Interviewer: The target is a LuxR family transcriptional regulator from Synechococcales: MPTSDLSPAELSVVRLLLEGLSNKAIAQRRVLSIRTVETHISHALGKTGCRSRLELMLWMLARERHQRPEPAGTLPSLPA

The starting antibody Fv, numbered sequentially along each chain, is: VH: QITLKESGPTLVKPTQTLTLTCTVSGFSVSDYKVHWIRQPPGKALEWLGVILHNGITIYNAAFMSRLTITKDNSKNQVVLTMNNMDPVDTATYYCARSDVGSAYLEYWGQGTLVTVSS VL: DIQMTQSPSSLSASVGDRVTITCKASQDISDYLAWYQQKPGKAPKLLIYDASKRYTGVPDRFSGSGYGTDFTFTISSLQPEDIATYFCQQYFLFEATFGQGTKLEIK

Backbone model:
Amino acid sequence: MPTSDLSPAELSVVRLLLEGLSNKAIAQRRVLSIRTVETHISHALGKTGCRSRLELMLWMLARERHQRPEPAGTLPSLPA
Amino acid sequence: QITLKESGPTLVKPTQTLTLTCTVSGFSVSDYKVHWIRQPPGKALEWLGVILHNGITIYNAAFMSRLTITKDNSKNQVVLTMNNMDPVDTATYYCARSDVGSAYLEYWGQGTLVTVSS
Amino acid sequence: DIQMTQSPSSLSASVGDRVTITCKASQDISDYLAWYQQKPGKAPKLLIYDASKRYTGVPDRFSGSGYGTDFTFTISSLQPEDIATYFCQQYFLFEATFGQGTKLEIK
């Protein structure tokens, strides 16, 4: 599994995808151009073998929970 | 203003499960991340885990087998559950807030000391 | 597993002195580093984030610098109210790691 090849810059961008940030928000947060953010995502897709932004997000979550992932469904309740 | 307050038992026996509640005011737990951190007396801070605004949880690997963080958006509460407590788990427990996209801790609760002893 | 090595563990200085504390990360954490002040019996207070940015309301005498693995926290002119323990914290990904702390005392 090619899981350790992401550069620090690529990892820092991919982690923000998991938090739901747009490329514009990532660019603002990291003081990067949007094109640079797109380049980091593209390189991360190539290195991980992921085919989409969603797959990268899932890849990052699995990486952070590399033992048994904790399900989000442990929330106590979600009314309206 | 923005506050966080930890509540729960201050004395727990070995092997019991600890449950602590972080009640927040001045913001919604659906918009921010809430972390749990502990500090054994006279020792360094230890990060336990975080629940993100969207409900995703991430735990310190050293604790993940016995640690659960949940939240109730309608009560504006975040709950820490830690199984199989041991005297070495005696510490002051804090909840703290960070913004989406960062994990530096802007606002902290005052902490609650939990003592684990017979 | 990113480890933070903070030095020195304790420091004694006079009012008006320049104080410097360092943290070294076991791997590249970019600028994802914060500094906290903690007084006895109190929760930590955020002073510096993103390695060099002062948090709102933090006096100008507090500053931070560094990128990658080597980080420095400076108090340009020590004041009596600065007696505290200071911690660094990395937040490169989702897990956080704190330095062991530096206890600062006045001579």

Designer: All structures and binding effects here are computed predictions, not laboratory measurements.

Interviewer: Heavy K33 rests against target E19 and forms a salt bridge with it, close to the positive target R15. Could heavy K33H weaken the interaction?

Designer: Yes, it is predicted to weaken it, so the starting design remains the running best. The variant has no reliable placement on the target. Histidine is shorter than lysine and mostly uncharged, so it probably cannot maintain the salt bridge.

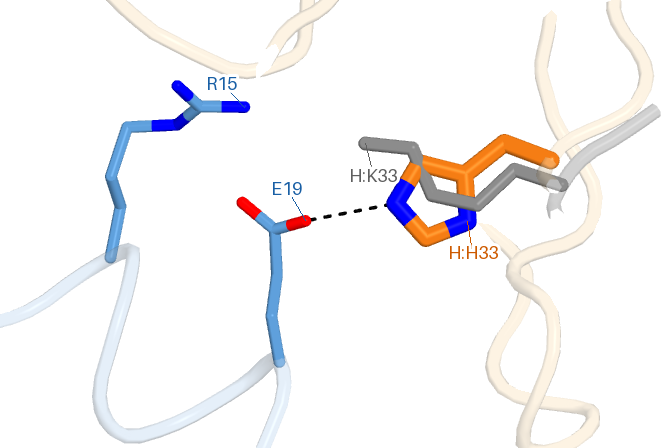
Heavy K33H is shown with the old side chain in gray, the new one in orange, and target R15 and E19 in blue. Dashes in these pictures mark polar contacts in a single prediction; a bond that most other predictions lack is treated as absent in the text.

Interviewer: Heavy G55, in CDR-H2, has no consistent target contact. Does G55R improve complementarity?

Designer: No, predicted binding worsens, and the binding geometry becomes uncertain. No lost contact explains this. The loop may need glycine's flexibility, or a long, positive side chain may be hard to accommodate.

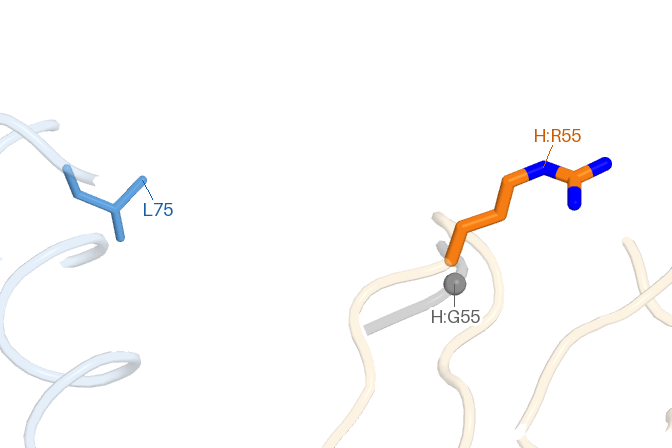
Heavy G55R is shown with target L75.

Interviewer: Heavy T57 hydrogen-bonds to target R65 through both backbone and side chain. Is T57I a favourable change?

Designer: It is predicted to be neutral and is not kept. The backbone bond survives, the side-chain bond goes, and light E95 no longer sits near target E64. The threonine hydroxyl apparently adds little.

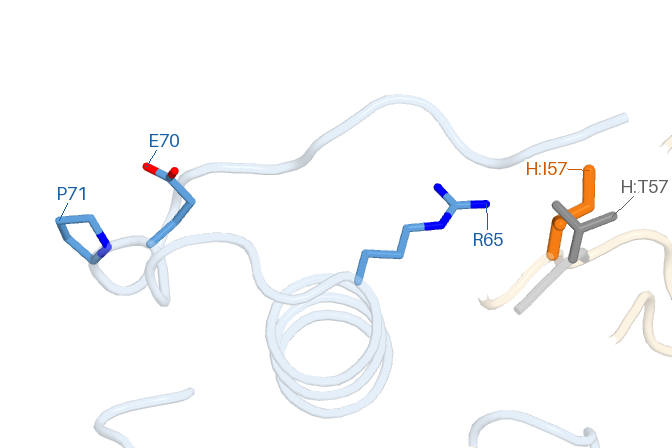
Heavy T57I is shown with target R65, E70 and P71.

Interviewer: In the running best, light E95 in CDR-L3 lies near target E64, another negative charge. Does E95S bring stronger binding?

Designer: No, modelled binding is about the same, so glutamate stays. Serine removes the like-charge pairing but finds no lasting partner, which suggests the repulsion costs little.

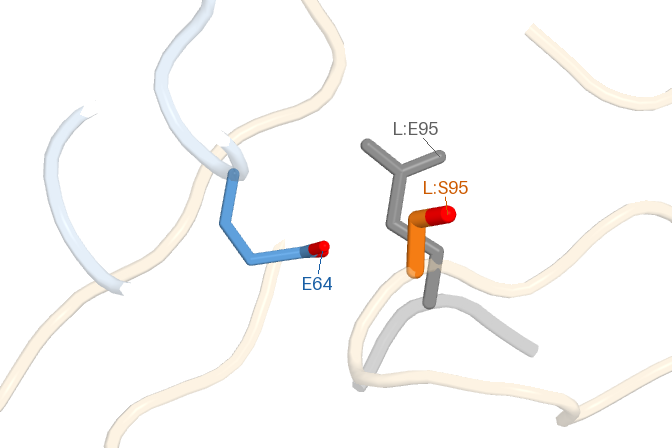
Light E95S is shown with target E64.

Interviewer: Light Y91, in the same loop, makes no regular contact with the target. What would you expect Y91F to do to binding?

Designer: Probably nothing, according to the prediction, and it is not adopted. The binder shifts, the phenylalanine grazes target R15, and heavy I56 meets target P76. Neither those contacts nor the missing hydroxyl seems to matter much overall.

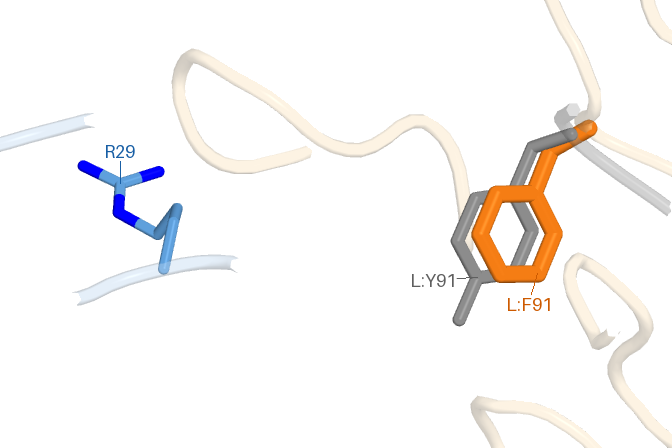
Light Y91F is shown with target R29.

Interviewer: Heavy G101, in CDR-H3, hydrogen-bonds through its backbone to target E19. Could G101A weaken the interaction?

Designer: Yes, weaker binding is predicted, with no dependable pose, so glycine stays. Even a methyl group may crowd a backbone that comes this close to the target, or disfavour the conformation that makes the bond.

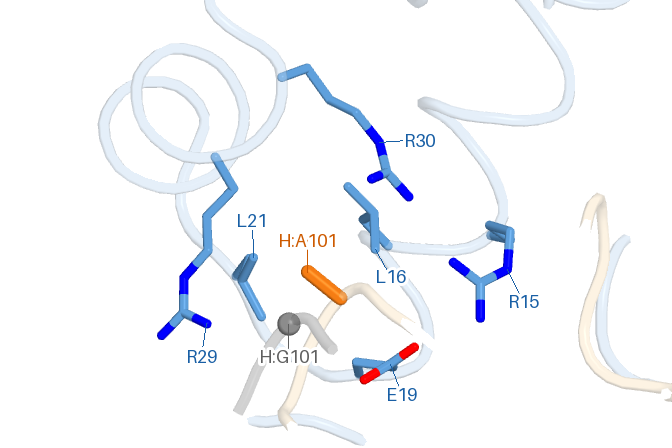
Heavy G101A is shown with target R15, L16, E19, L21, R29 and R30.

Interviewer: Heavy L52, in CDR-H2, only brushes target E19. Does L52Y improve the fit?

Designer: No, predicted binding is far worse, and the mutation is dropped. The complex has no convincing arrangement. Leucine's slight contact hardly explains so large a loss, but a bulky ring might displace neighbours such as heavy H53, which packs against target E19 and hydrogen-bonds to its backbone.

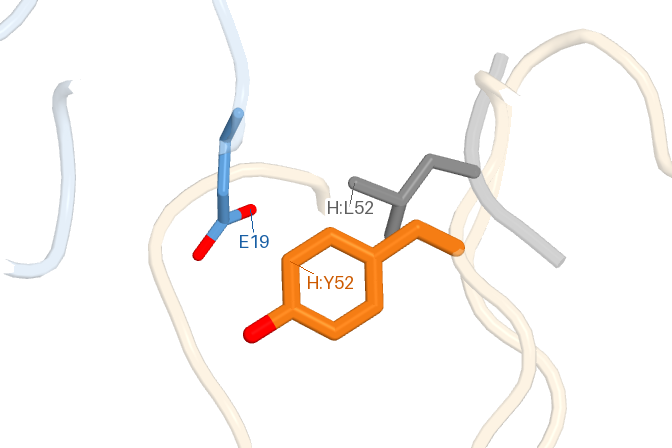
Heavy L52Y is shown with target E19.

Interviewer: Light F94, in CDR-L3, lies against target R15, L18, E19 and E64. Is F94R favourable?

Designer: No, it is predicted to be unfavourable, so phenylalanine stays. The new contacts cannot be assigned with confidence. The ring probably supplies a flat, nonpolar surface for the leucine and the carbon stems of the charged residues. Arginine gives that up and could repel target R15.

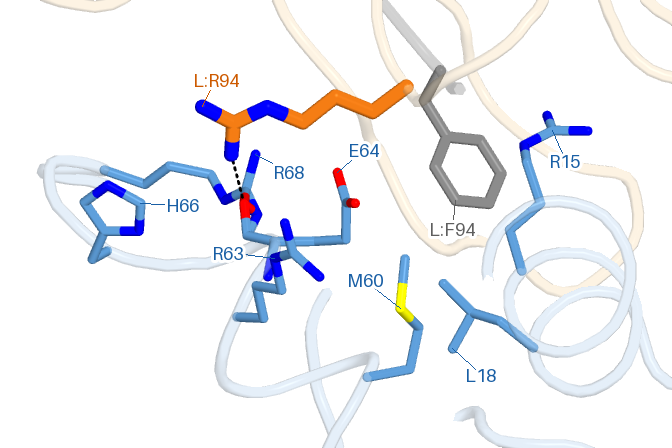
Light F94R is shown with target R15, L18, M60, R63, E64, H66 and R68.

Interviewer: Back at heavy G101, with its backbone bond to target E19, does G101M bind more strongly than the running best?

Designer: No, computed binding weakens greatly, and the variant is set aside with its pose unresolved. Methionine does more harm than alanine, consistent with there being very little room here.

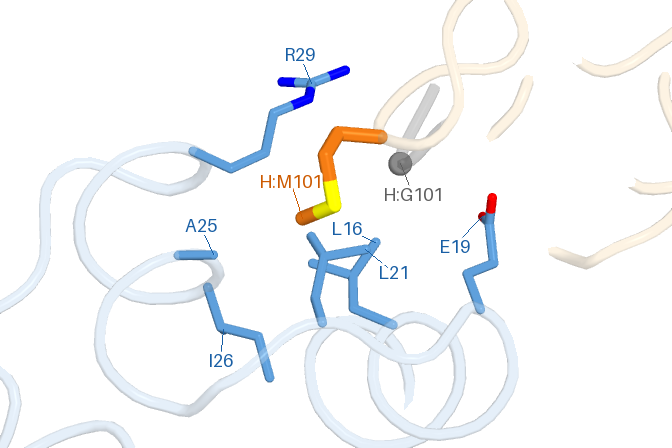
Heavy G101M is laid onto the earlier design's pose, with target L16, E19, L21, A25, I26 and R29.

Interviewer: Light Y32, in CDR-L1, sits against target S12 and R30 and hydrogen-bonds to that arginine. What do you expect from Y32V?

Designer: Little change in predicted binding, so tyrosine stays. Valine scarcely reaches target R30, and the binder shifts. Light D28, F92 and L93 lose their packing against target P8, L11 and M60, respectively. Meanwhile, heavy Y59 and M64 meet target R68, and light F92 meets target S12. The gains may offset the losses, so an even result need not mean that the tyrosine is idle.

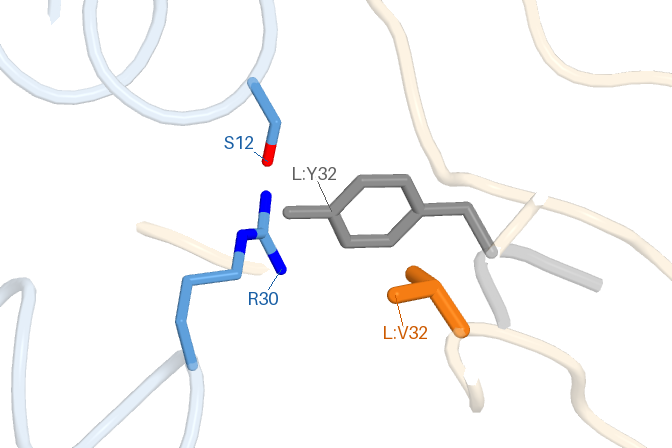
Light Y32V is shown with target S12 and R30.

Interviewer: Heavy S102, in CDR-H3, has only glancing contact with target E19 and R29. Could S102M weaken the interaction?

Designer: Unlikely; binding is expected to stay similar, and the running best is unchanged. Methionine packs against target R29, and heavy D99 gains a salt bridge to that arginine, while light L93 loses contact with target L11. This position seems to have room for a larger residue, without a net benefit.

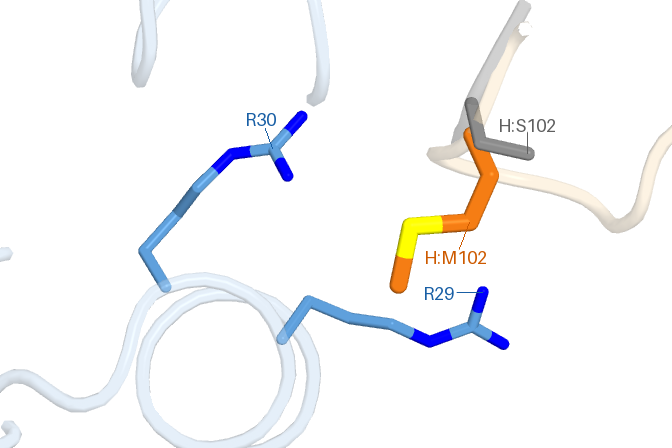
Heavy S102M is shown with target R29 and R30.

Interviewer: Heavy G101Y puts an aromatic ring where glycine's backbone bonds to target E19. Does it improve complementarity?

Designer: No, modelled binding worsens sharply, with no trustworthy placement, and glycine is retained. Alanine hurts, and methionine and tyrosine hurt much more. The simplest inference is that side-chain bulk obstructs the loop's close approach.

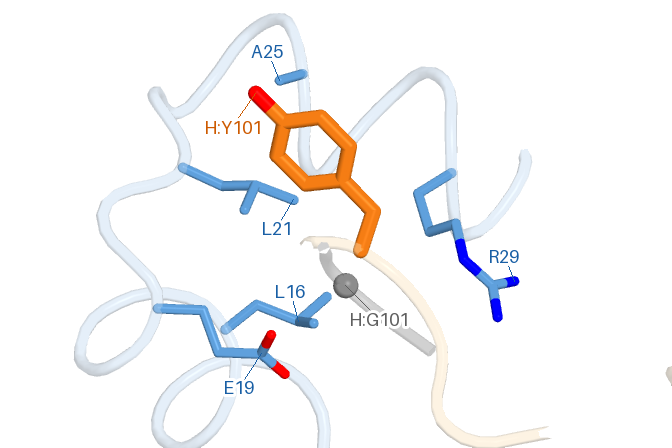
Heavy G101Y is laid onto the earlier design's pose, with target L16, E19, L21, A25 and R29.

Interviewer: Heavy K33V replaces the CDR-H1 lysine that forms the salt bridge with target E19. Is that favourable?

Designer: No, it is predicted to be strongly unfavourable, so lysine stays. No clear binding mode emerges. Both histidine and valine sacrifice lysine's reach and reliable charge. Valine also lacks any polar group to offer the glutamate, which may explain its larger penalty.

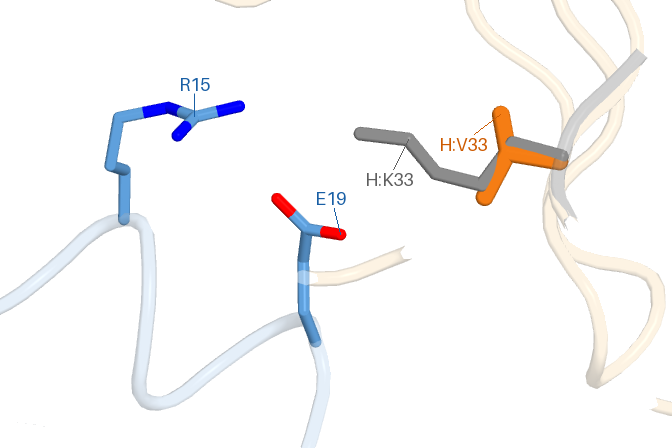
Heavy K33V is laid onto the earlier design's pose, with target R15 and E19.

Interviewer: Heavy L52N puts a polar residue in place of the leucine that skims target E19. Does it bring stronger binding than the running best?

Designer: No, predicted binding weakens, though less than with tyrosine, and leucine is kept. The pose is again uncertain. Since a larger ring and a similarly sized amide both do harm, leucine's shape and nonpolar character may support the surrounding binding surface.

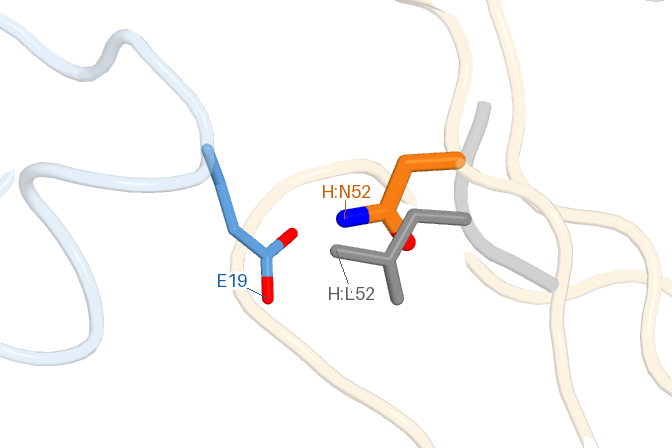
Heavy L52N is shown with target E19.

Interviewer: Light S30, in CDR-L1, has no persistent target contact. What would you expect S30L to do?

Designer: Strengthen binding, by the prediction, and this variant becomes the running best. Leucine packs against target P8, and light E95 is no longer close to target E64. Removing that charge pairing did not help in earlier variants, so the likelier cause is the new nonpolar contact with the proline ring.

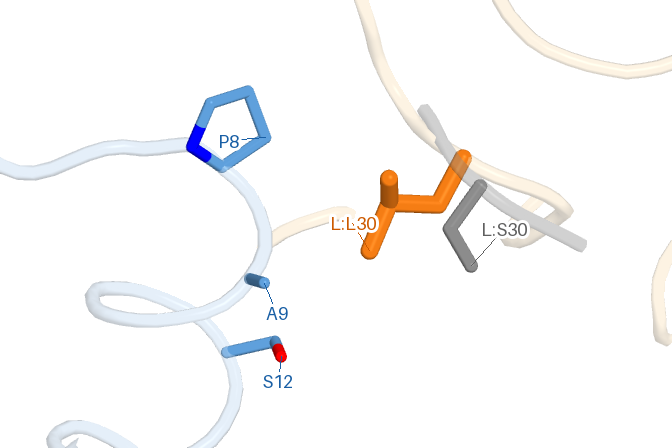
Light S30L is shown with target P8, A9 and S12.

Interviewer: Next door, light D31 forms a salt bridge with target R30. With light S30L in place, could light D31L weaken the interaction?

Designer: Yes, it is expected to weaken it, so aspartate stays. Leucine finds no stable contact, and the binder adopts a different pose. The lost charge pair probably helps position this loop, something a hydrophobic side chain facing arginine would do poorly.

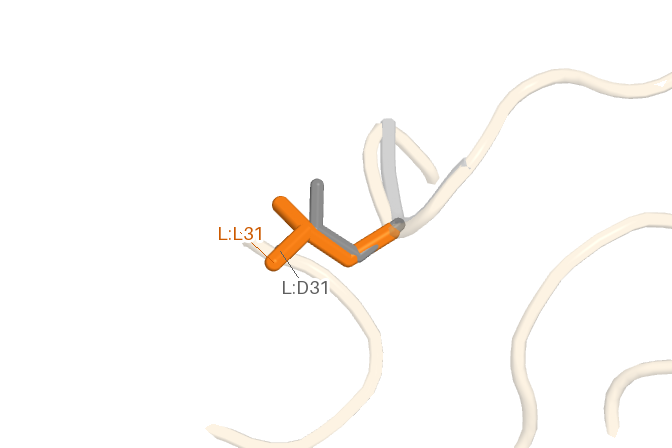
Light D31L is shown with the old binder laid onto the new pose and no target residue near enough to draw.

Interviewer: Heavy A103, in CDR-H3, does not consistently touch the target. Does A103N improve complementarity?

Designer: Yes, predicted binding improves, and the mutation joins light S30L in the running best. Asparagine only just reaches target R15. Light Y32 gains a hydrogen bond to target S12, while light L93 loses its backbone bond to target R15. These contacts do not clearly explain the gain; a small adjustment of neighbouring loops is one possibility.

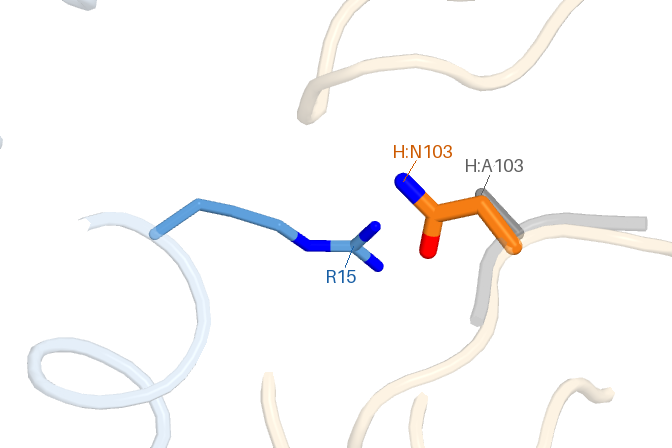
Heavy A103N is shown with target R15.

Interviewer: Light F92, in CDR-L3, rests against target P8 and L11. Is F92L a favourable change?

Designer: Yes, it is predicted to be favourable and is carried forward. Leucine keeps the contact with target P8, gives up target L11, and forms a backbone hydrogen bond to target R15. Light L30 now also packs against target A9, and the backbone of light F94 bonds to target E64. The smaller side chain may let both light-chain loops settle more snugly.

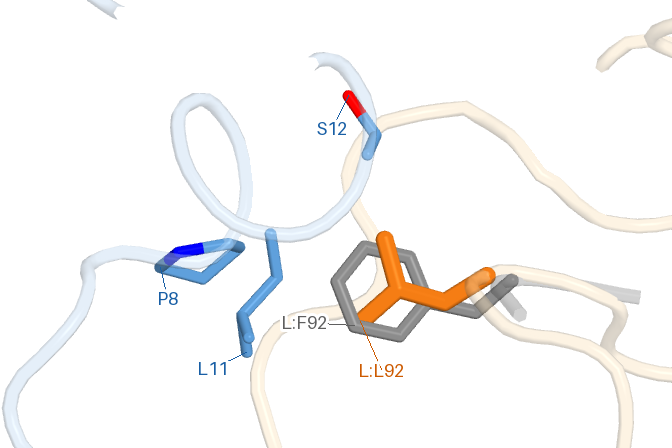
Light F92L is shown with target P8, L11 and S12.

Interviewer: Which design is best overall?

Designer: The one combining light S30L, heavy A103N and light F92L. It is predicted to bind far better than the start, with a confidently modelled interface. Its sequence is: VH: QITLKESGPTLVKPTQTLTLTCTVSGFSVSDYKVHWIRQPPGKALEWLGVILHNGITIYNAAFMSRLTITKDNSKNQVVLTMNNMDPVDTATYYCARSDVGSNYLEYWGQGTLVTVSS VL: DIQMTQSPSSLSASVGDRVTITCKASQDILDYLAWYQQKPGKAPKLLIYDASKRYTGVPDRFSGSGYGTDFTFTISSLQPEDIATYFCQQYLLFEATFGQGTKLEIK

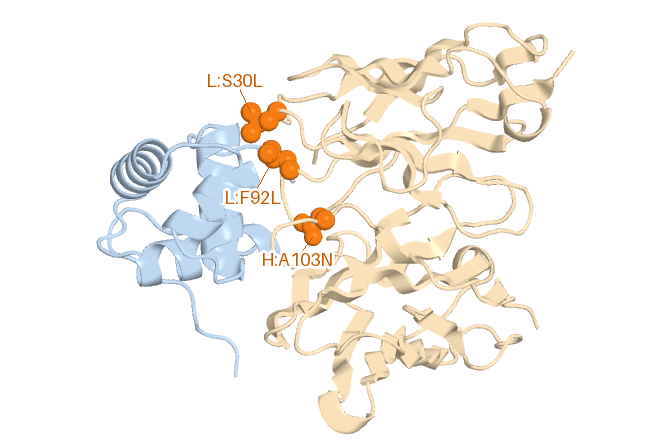
The whole final complex is shown with the target in pale blue, the binder in pale orange, and side chains that differ from the start as orange spheres.

Interviewer: What does this target want from a binder?

Designer: The predictions favour a close fit around target R15 and E19. On the heavy chain, that means a long, positive lysine at 33 for the salt bridge, leucine at 52 beside the hydrogen-bonding H53, and glycine at 101, whose backbone bonds to both target residues in the best design. Asparagine is preferred to alanine at heavy 103, for reasons that remain unclear.

On the light chain, they favour leucines at 30 and 92 against target P8, with light L93 and the aromatic light F94 covering the helical surface around target L11, R15, L18, M60 and E64. Light 31 does better with an acidic side chain facing target R30.

They argue against adding a side chain at heavy 101, removing the salt bridges at heavy 33 or light 31, putting tyrosine or asparagine at heavy 52, and putting arginine at heavy 55 or light 94. Heavy 57 and 102 and light 32, 91 and 95 tolerate the mutations tried without a predicted gain. Added hydrophobic bulk is favoured where it meets nonpolar target surface and leaves the charge pairs and close backbone contacts intact.